# An antibody against an acyl-CoA hydrolase, mutation by mutation

Let's begin with an arginine. It sits on a strand of our target, an acyl-CoA hydrolase from Actinomycetes, and both chains of our antibody Fv reach for it: the light chain for its charge, the heavy chain through a backbone hydrogen bond. Keep in mind that nobody has measured binding here, so every structure and every outcome is a computer prediction.

Here is the target: MADQSTVRSTPKTPADSQVTLAHIMSEHDTNLYGTIHGGVVMKLIDDAAAAAAARHADGPAVTVSVDRMTFLAPVRAGDLLSVHAELERAGRTSMTTVVRVTSERWNTSGPVTEVATARLTFVAIDADGRPRPVPALVSQARQN

And here is the starting design: VH: QVQLQQSGAELVKPGASVKLSCKASGYTFTDDDINWVRQRPEQGLEWIGWIDPDDGRTQYNEKFKGKATLTTDTSSSTAYMQLSRLTSEDSAVYFCARQSDTGPIDYWGQGTLVTVSA VL: DIVMTQSPATLSVTPGDRVSLSCRASQSVNYDVHWYQQKSHESPRLLIKYADTLESGIPSRFSGSGSGSDFTLSINSVEPEDVGVYYCQNDRYGTVTFGAGTKLELK

Predicted starting complex, target first:
């Protein structure tokens, strides 16, 4: 019978919204120096972070800031990138994501190299484009 | 300029209740949480809880559930904390502090001294 | 939750010393550690946010480092005005936890 007048977002863990994108880099993405254009890696970072934020928020979220983005090693055609985004923090309407990018050769068991890290902040929005509350972030760590 | 102006010192007897106020100015009151923090004499900072003035949501430190009650009045941009069943252990300075949505606690009130004495 | 453990409890220094204050979280908090200074009879003041980002208006002799569970506040060259208590704080999961503080005093 009675409709619940309150439909509330259940608290979420970082794992509930985490996103990993995997992508084999092609020669079409190379810069003038023969490595993958930094902008391509940045797009994958933004895609993963935005997806994680939207999954946490159960709806649209907009980028407020790119707090830090650090490229640690070059990326080459034939690298398999793994771009992992995870919620670090949830405020009232905001979500901070951390992103870690690793690479390995697509066709062999070789070293896995960290090639970038980033931290991006998003704000969840409602239908009018105004900030709205997001679910609380809770720890996965069940102690001990 | 962000300011949090707290109510004046209180001298109360054990068993009484007190309601402390924290008037905010210099920002949109409903945009940011208000935290409350206790500091007993010669002791560290103890977080009591926060309240979201926009919808009244609260989070309390378990230690203070049943002791502290947080409320706001958005028409006056004022946050309140009621402390109940006071004992000498509740004698302390009580701070209110703003926390922006994307950052840590960044602005603090001047503190209100509460003294519980028989 | 998360317990923030600070050491040492008290640090006696001479002006000009380089000092480091330690803060350890009971579980990983990534970069969500903030540092506050409280001088005698004053409210706390934010010094460092997100482990290593200096708050506007804070002297450059202050710096922060660390991630995960181990964090350090450093003062490159202590000045007499730096006397006070320093607190680390975590707020990653919506609750706020302070360390017990490190008292910095002059010899």
């Amino acid at each position: 019978m009675a409709d619940q007048s309150t439909v509330r977002s259940t608290p979420k863990t970082p794992a509930d919204s985490q996103v990993t994108l995997a992508h084999i880099m092609s020669e079409h993405d190379t810069n003038l120096y023969g490595t993958i254009h930094g902008g391509v890696v940045m797009k994958l970072i933004d895609d993963a972070a935005a997806a994680a934020a939207a999954r946490h928020a159960d709806g649209p979220a907009v980028t407020v800031s790119v707090d830090r983005m650090t490229f640690l090693a070059p990326v080459r055609a034939g690298d398999l990138l793994s771009v992992h985004a995870e919620l670090e923090r949830a405020g009232r309407t905001s979500m901070t994501t951390v992103v870690r990018v690793t690479s390995e050769r697509w066709n062999t068991s070789g070293p896995v190299t960290e090639v970038a890290t980033a931290r991006l902040t998003f704000v969840a929005i409602d239908a009018d484009g105004r900030p709205r509350p997001v679910p609380a972030l809770v720890s996965q760590a069940r102690q001990n | 300029q962000v300011q949090l102006q707290q109510s004046g010192a209180e001298l109360v007897k054990p068993g009484a209740s007190v309601k402390l106020s924290c008037k905010a100015s210099g920002y949109t009151f409903t945009d940011d949480d208000i935290n409350w923090v206790r500091q007993r004499p010669e002791q560290g900072l103890e977080w009591i809880g926060w309240i979201d003035p926009d919808d009244g949501r609260t989070q309390y430190n378990e230690k203070f559930k049943g002791k502290a009650t947080l409320t706001t009045d958005t028409s006056s941009s004022t946050a309140y904390m009621q402390l109940s069943r006071l004992t000498s252990e509740d004698s302390a300075v009580y701070f209110c502090a703003r926390q922006s949505d994307t950052g840590p606690i960044d602005y603090w009130g001047q503190g209100t001294l509460v003294t519980v004495s028989a | 939750d998360i317990v923030m453990t600070q050491s040492p409890a008290t640090l006696s220094v001479t002006p000009g010393d380089r000092v480091s204050l330690s803060c350890r979280a009971s579980q990983s908090v990534n970069y969500d550690v903030h540092w506050y200074q409280q001088k005698s009879h004053e409210s706390p003041r934010l010094l460092i946010k997100y482990a290593d980002t200096l708050e506007s208006g804070i002297p450059s002799r202050f710096s922060g480092s660390g991630s995960g569970s181990d964090f350090t506040l450093s003062i490159n060259s202590v000045e007499p005005e730096d006397v006070g208590v320093y607190y680390c704080q975590n707020d990653r999961y919506g609750t706020v936890t302070f360390g017990a503080g490190t008292k910095l005093e002059l010899k």

I'll mark the binder's heavy-chain residues HC and its light-chain residues LC, numbering sequentially along each chain. Our arginine is target R89, paired with LC D32 and LC D91. Just beyond it, a loop presents target R92 to HC D52 and HC D54, while HC D101 hydrogen-bonds along target R92, T93 and S94. Each trial starts from the best design so far, which I'll call the working design, and is compared with it.

## Trial 1: HC T102G, LC D52L and LC D91S

HC T102, in CDR-H3, just grazes target S94. LC D52, in CDR-L2, forms a salt bridge with target R68, and LC D91, in CDR-L3, forms one with target R89.

The triple-mutant form of the binder is predicted to grip the target less tightly. It has no reliable docked position. Leucine and serine cannot balance an arginine's charge, and glycine may loosen the loop, but with all three changed together we can't assign the blame.

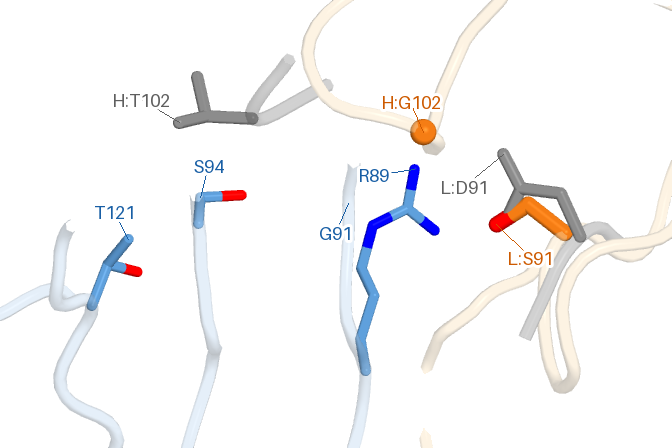
HC T102G and LC D91S overlaid on the earlier pose near target R89, G91, S94 and T121, with old side chains gray, new ones orange and target residues blue. In every panel, a dashed line is a polar contact in that particular model; the text follows the consensus of the predictions, so the two can differ.

## Trial 2: LC R92Y

Now the binder's own R92, in CDR-L3. It lies against target E88 and hydrogen-bonds to that residue's backbone.

LC R92Y leaves us with a weaker predicted binder. The complex takes no dependable shape. Target E86 and E88 make this stretch acidic, so a flexible, positive side chain probably suits it better than a stiff, neutral ring.

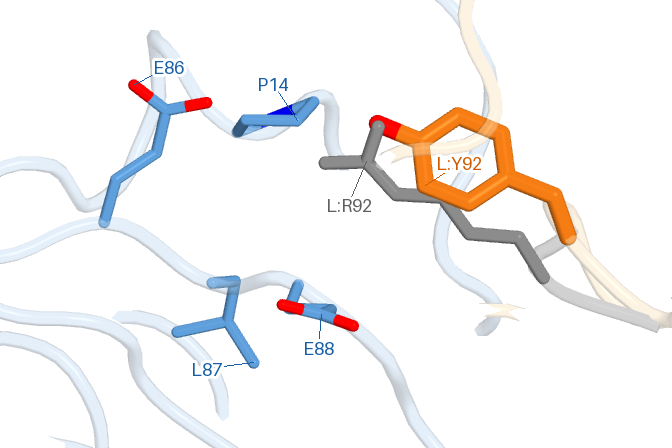
LC R92Y overlaid on the earlier pose, with target P14, E86, L87 and E88.

## Trial 3: LC Y93K

Next door, LC Y93 rests on a target loop made of L137, V138 and S139.

Versus the working design, the LC Y93K variant is probably the weaker binder. Its placement on the target becomes uncertain. I'd infer that this largely greasy patch prefers tyrosine's flat face to a thin chain with a charged tip.

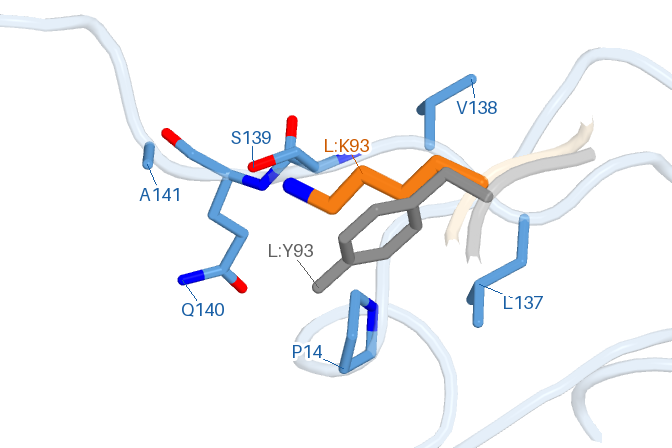
LC Y93K overlaid on the earlier pose, with target P14 and the stretch from L137 to A141.

## Trial 4: HC G103E

HC G103, in CDR-H3, uses its backbone to hydrogen-bond with target R89.

Carrying HC G103E, the binder is expected to attach less firmly. No convincing arrangement emerges. An acid beside an arginine sounds attractive, but R89 already has acidic partners, and there may be no room for a side chain here.

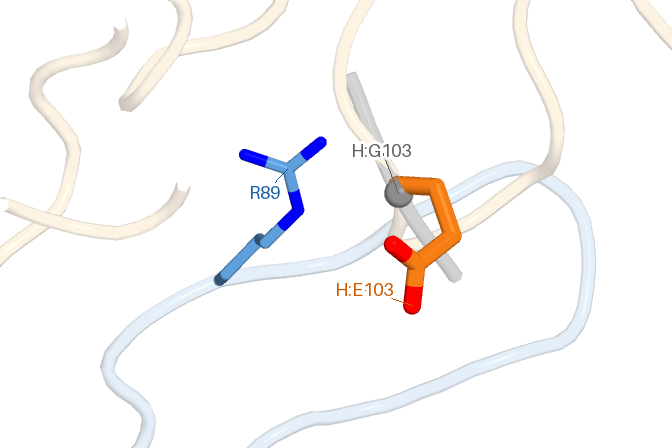
HC G103E overlaid on the earlier pose beside target R89.

## Trial 5: HC D55L

Over in CDR-H2, HC D55 has no lasting contact with the target at this stage.

The HC D55L form is predicted to hold the target less tightly. Its docking is unreliable, and the starting contacts don't tell us why.

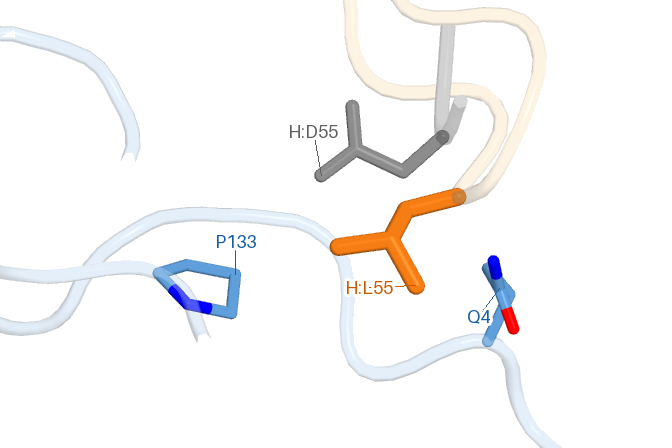
HC D55L with target Q4 and P133.

## Trial 6: HC G103D

We return to HC G103 and its backbone bond to target R89, this time with a shorter acid.

HC G103D leaves the binder weaker in the prediction. Again we get no trustworthy complex, so glutamate's extra length is unlikely to be the whole problem.

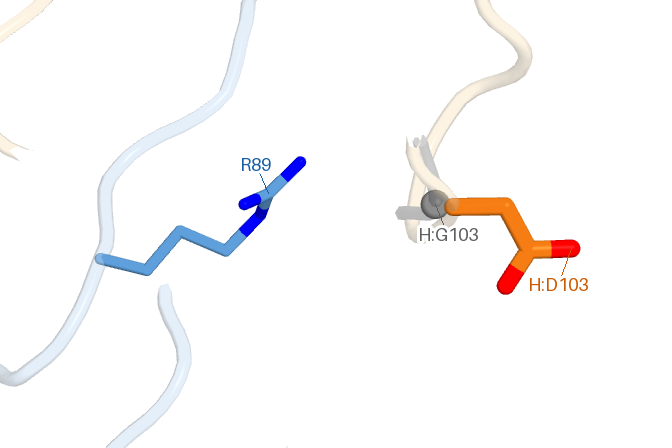
HC G103D overlaid on the earlier pose beside target R89.

## Trial 7: LC V29I

LC V29, in CDR-L1, only brushes target E88.

Versus the working design, the LC V29I variant is probably about as good a binder. Isoleucine brushes E88 just as lightly, so its extra carbon seems to find nothing useful to do. We keep the valine.

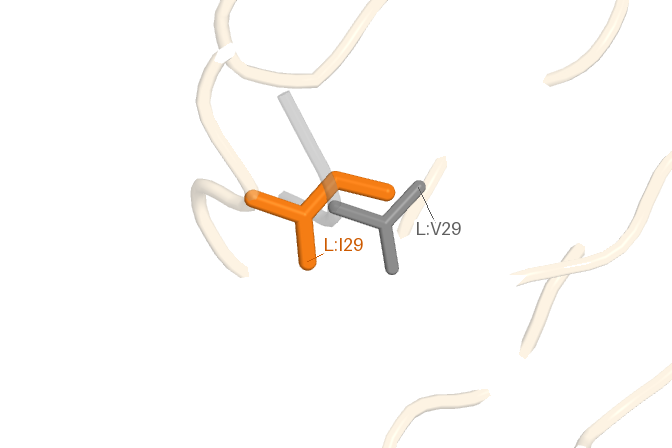
LC V29I, with no target residue close enough to draw.

## Trial 8: HC P104E, LC Q27W and LC R92Y

HC P104 sits at the fringe of target R89, and LC Q27 has no regular partner on the target. LC R92, you'll recall, leans on target E88 and bonds to its backbone.

Carrying these mutations, the binder should attach less firmly, according to the prediction. It has no well-defined position. LC R92Y does this on its own, so we learn little about the other two beyond their failure to rescue it.

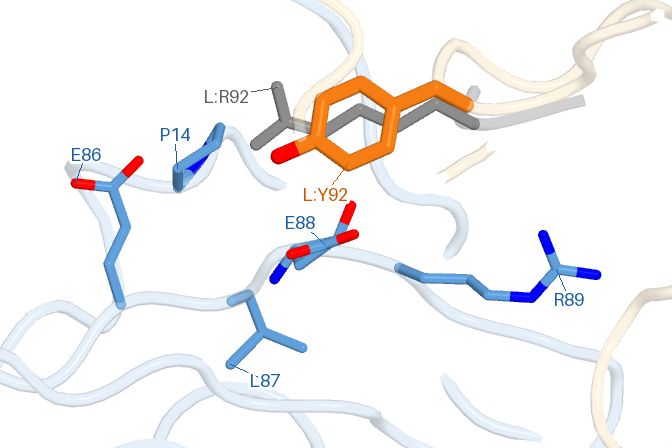
LC R92Y from this variant overlaid on the earlier pose, with target P14 and E86 through R89.

## Trial 9: HC G103L

What about a nonpolar side chain at HC G103, where the backbone meets target R89?

The HC G103L form has a looser predicted grip. Like both acids, leucine gives no credible docking. That points away from charge: glycine probably provides a close approach, or a backbone bend, that these larger residues can't.

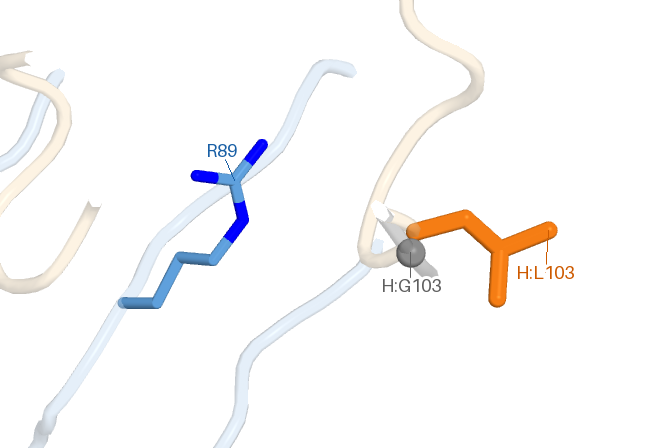
HC G103L beside target R89.

## Trial 10: HC T102R

Here HC T102, with its light touch on target S94, changes alone.

HC T102R leaves the binder weaker, as modelled. Where it sits is now unclear. A long, positive side chain may be hard to house so near target R89 and R92.

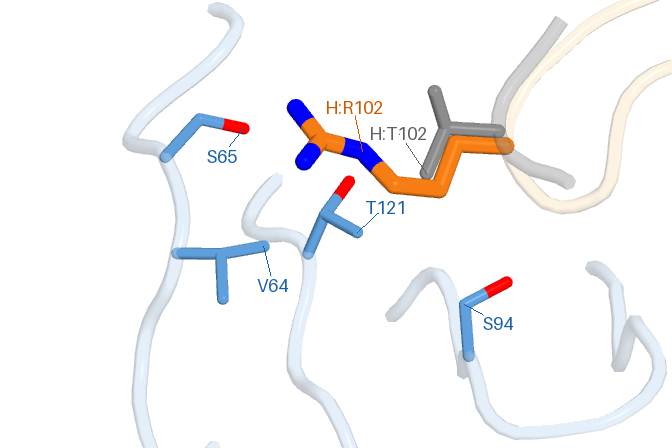
HC T102R with target V64, S65, S94 and T121.

## Trial 11: LC N30F

LC N30, in CDR-L1, lies against target E88 and hydrogen-bonds to it.

Versus the working design, the LC N30F variant is probably a far stronger binder. Phenylalanine gives up the hydrogen bond but spreads across target E86, E88 and V98. Around it, LC Y31 settles onto target V98, HC D101 gains a backbone bond to target R89, and LC D32 no longer has its charge uncomfortably close to target E88.

Why put a greasy ring beside glutamates? Remember that their stems are hydrocarbon. Together with the valine, they offer a surface whose burial is plausibly worth more than an exposed hydrogen bond. This becomes our working design.

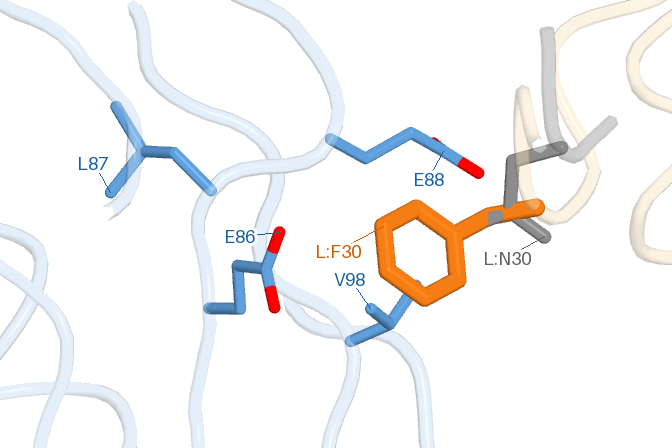
LC N30F with target E86, L87, E88 and V98.

## Trial 12: LC Y93W

In this design, LC Y93 nestles against target P14 as well as L137, V138 and S139.

Carrying LC Y93W, the binder is expected to attach far less firmly. It loses any dependable placement. With lysine also faring poorly, the spot seems to ask for tyrosine's particular shape, and tryptophan may be too broad.

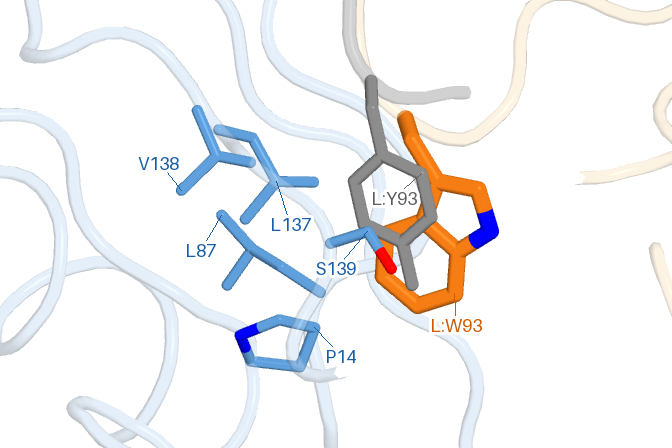
LC Y93W with target P14, L87, L137, V138 and S139.

## Trial 13: LC D52S

This mutation touches only LC D52, the salt-bridge partner of target R68.

The LC D52S form is predicted to grip the target much less tightly. Serine still hydrogen-bonds to R68, but the charge pairing is gone. Farther away, HC D52 loses its salt bridge to target R92, and HC D101 its bond to the backbone of target S94. The light-chain aspartate may therefore help seat the whole Fv.

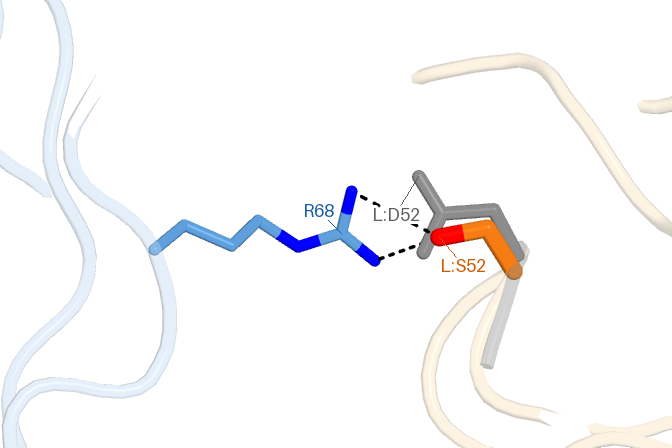
LC D52S with target R68.

## Trial 14: HC T102I

HC T102 now skims target R89, S94 and T121.

HC T102I leaves us with a stronger predicted binder. Isoleucine fits against target A90, S94 and T96, and its backbone hydrogen-bonds to target R89. HC D101 gives up the bonds from its own backbone to R89 and S94, while LC Y50 gains contact with target E88.

Isoleucine keeps threonine's branching and adds nonpolar bulk. It probably fills a shallow space among small residues that arginine is too long and too charged to use. We carry it forward alongside LC F30.

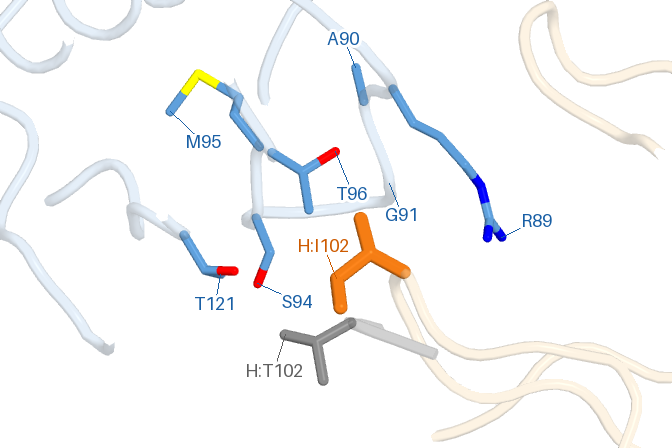
HC T102I with target R89, A90, G91, S94, M95, T96 and T121.

## Trial 15: LC R92Y

Does the changed background alter how this mutation behaves? LC R92 still lies on target E88, and now has a salt bridge to target E86 and hydrogen bonds to the backbone of target L87 and E88.

Versus the working design, this variant is probably a far weaker binder. Once more, no reliable complex forms. Tyrosine can't supply the charge and offers fewer hydrogen-bond donors, which likely matters all the more now.

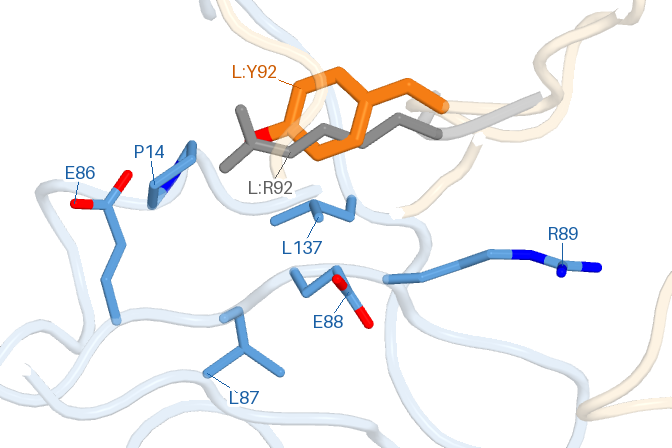
LC R92Y overlaid on the earlier pose, with target P14, E86 through R89, and L137.

## Trial 16: LC V96A

LC V96, in CDR-L3, makes no consistent contact with the target.

Carrying LC V96A, the binder is predicted to attach less firmly. Alanine makes no steady contact either, yet LC Y50 slips off target E88. Perhaps valine supports the loops from behind, though the contacts can't establish that.

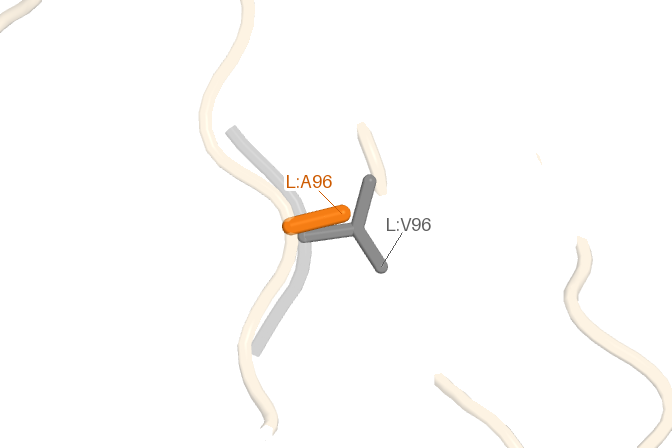
LC V96A, with no target residue near enough to be shown.

## Trial 17: HC S100E, LC F30L and LC T95R

HC S100 just reaches target R89, LC F30 covers target E86, E88 and V98, and LC T95 has no steady partner on the target.

This form of the binder is predicted to grip the target more tightly. Leucine covers the same residues as phenylalanine, so that patch apparently doesn't require a ring. Neither HC E100 nor LC R95 engages the target consistently. The contacts don't explain the gain, and we can't credit any single mutation, so all three go forward.

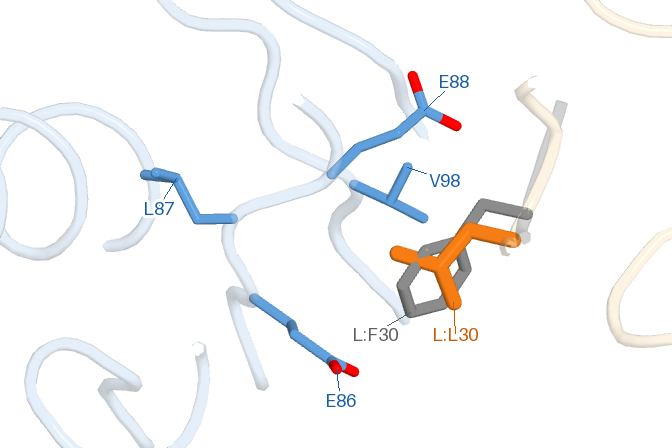
LC F30L with target E86, L87, E88 and V98.

## What this target wants

That brings us to the best design overall. It carries HC S100E, HC T102I, LC N30L and LC T95R, and is predicted to bind far better than the start, with a confidently modelled interface.

Here is its sequence: VH: QVQLQQSGAELVKPGASVKLSCKASGYTFTDDDINWVRQRPEQGLEWIGWIDPDDGRTQYNEKFKGKATLTTDTSSSTAYMQLSRLTSEDSAVYFCARQEDIGPIDYWGQGTLVTVSA VL: DIVMTQSPATLSVTPGDRVSLSCRASQSVLYDVHWYQQKSHESPRLLIKYADTLESGIPSRFSGSGSGSDFTLSINSVEPEDVGVYYCQNDRYGRVTFGAGTKLELK

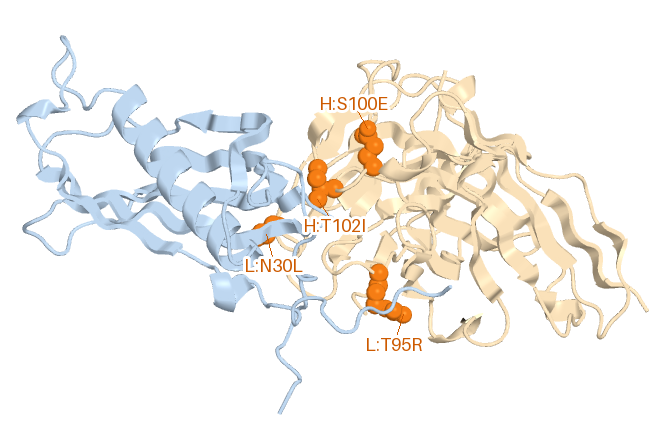
The whole final complex, with the target pale blue, the binder pale orange and the side chains that differ from the start as orange spheres.

So what should you take home? First, the predictions favor matching the target's charges. LC D32 and LC D91 meet target R89, HC D52 and HC D54 meet target R92, LC D52 meets target R68, and LC R92 meets target E86. HC D55 ends up paired with target R8, although it also lies near the like-charged target D3. Only some of these are tested alone, and those tests argue against a neutral replacement at LC D52, LC R92 or HC D55.

Second, they favor well-fitted nonpolar surface: leucine or phenylalanine at LC 30 over target E86, E88 and V98, isoleucine at HC 102 against target A90, S94 and T96, and tyrosine at LC 93 against target P14 and L137 through S139.

Finally, they favor keeping CDR-H3 close to the target, with HC D101 bonding along the target R92 loop and glycine at HC 103 beside target R89. The things to avoid, on these predictions, are a larger residue at HC 103, arginine at HC 102, lysine or tryptophan at LC 93, and trimming LC V96 just because it seems to touch nothing.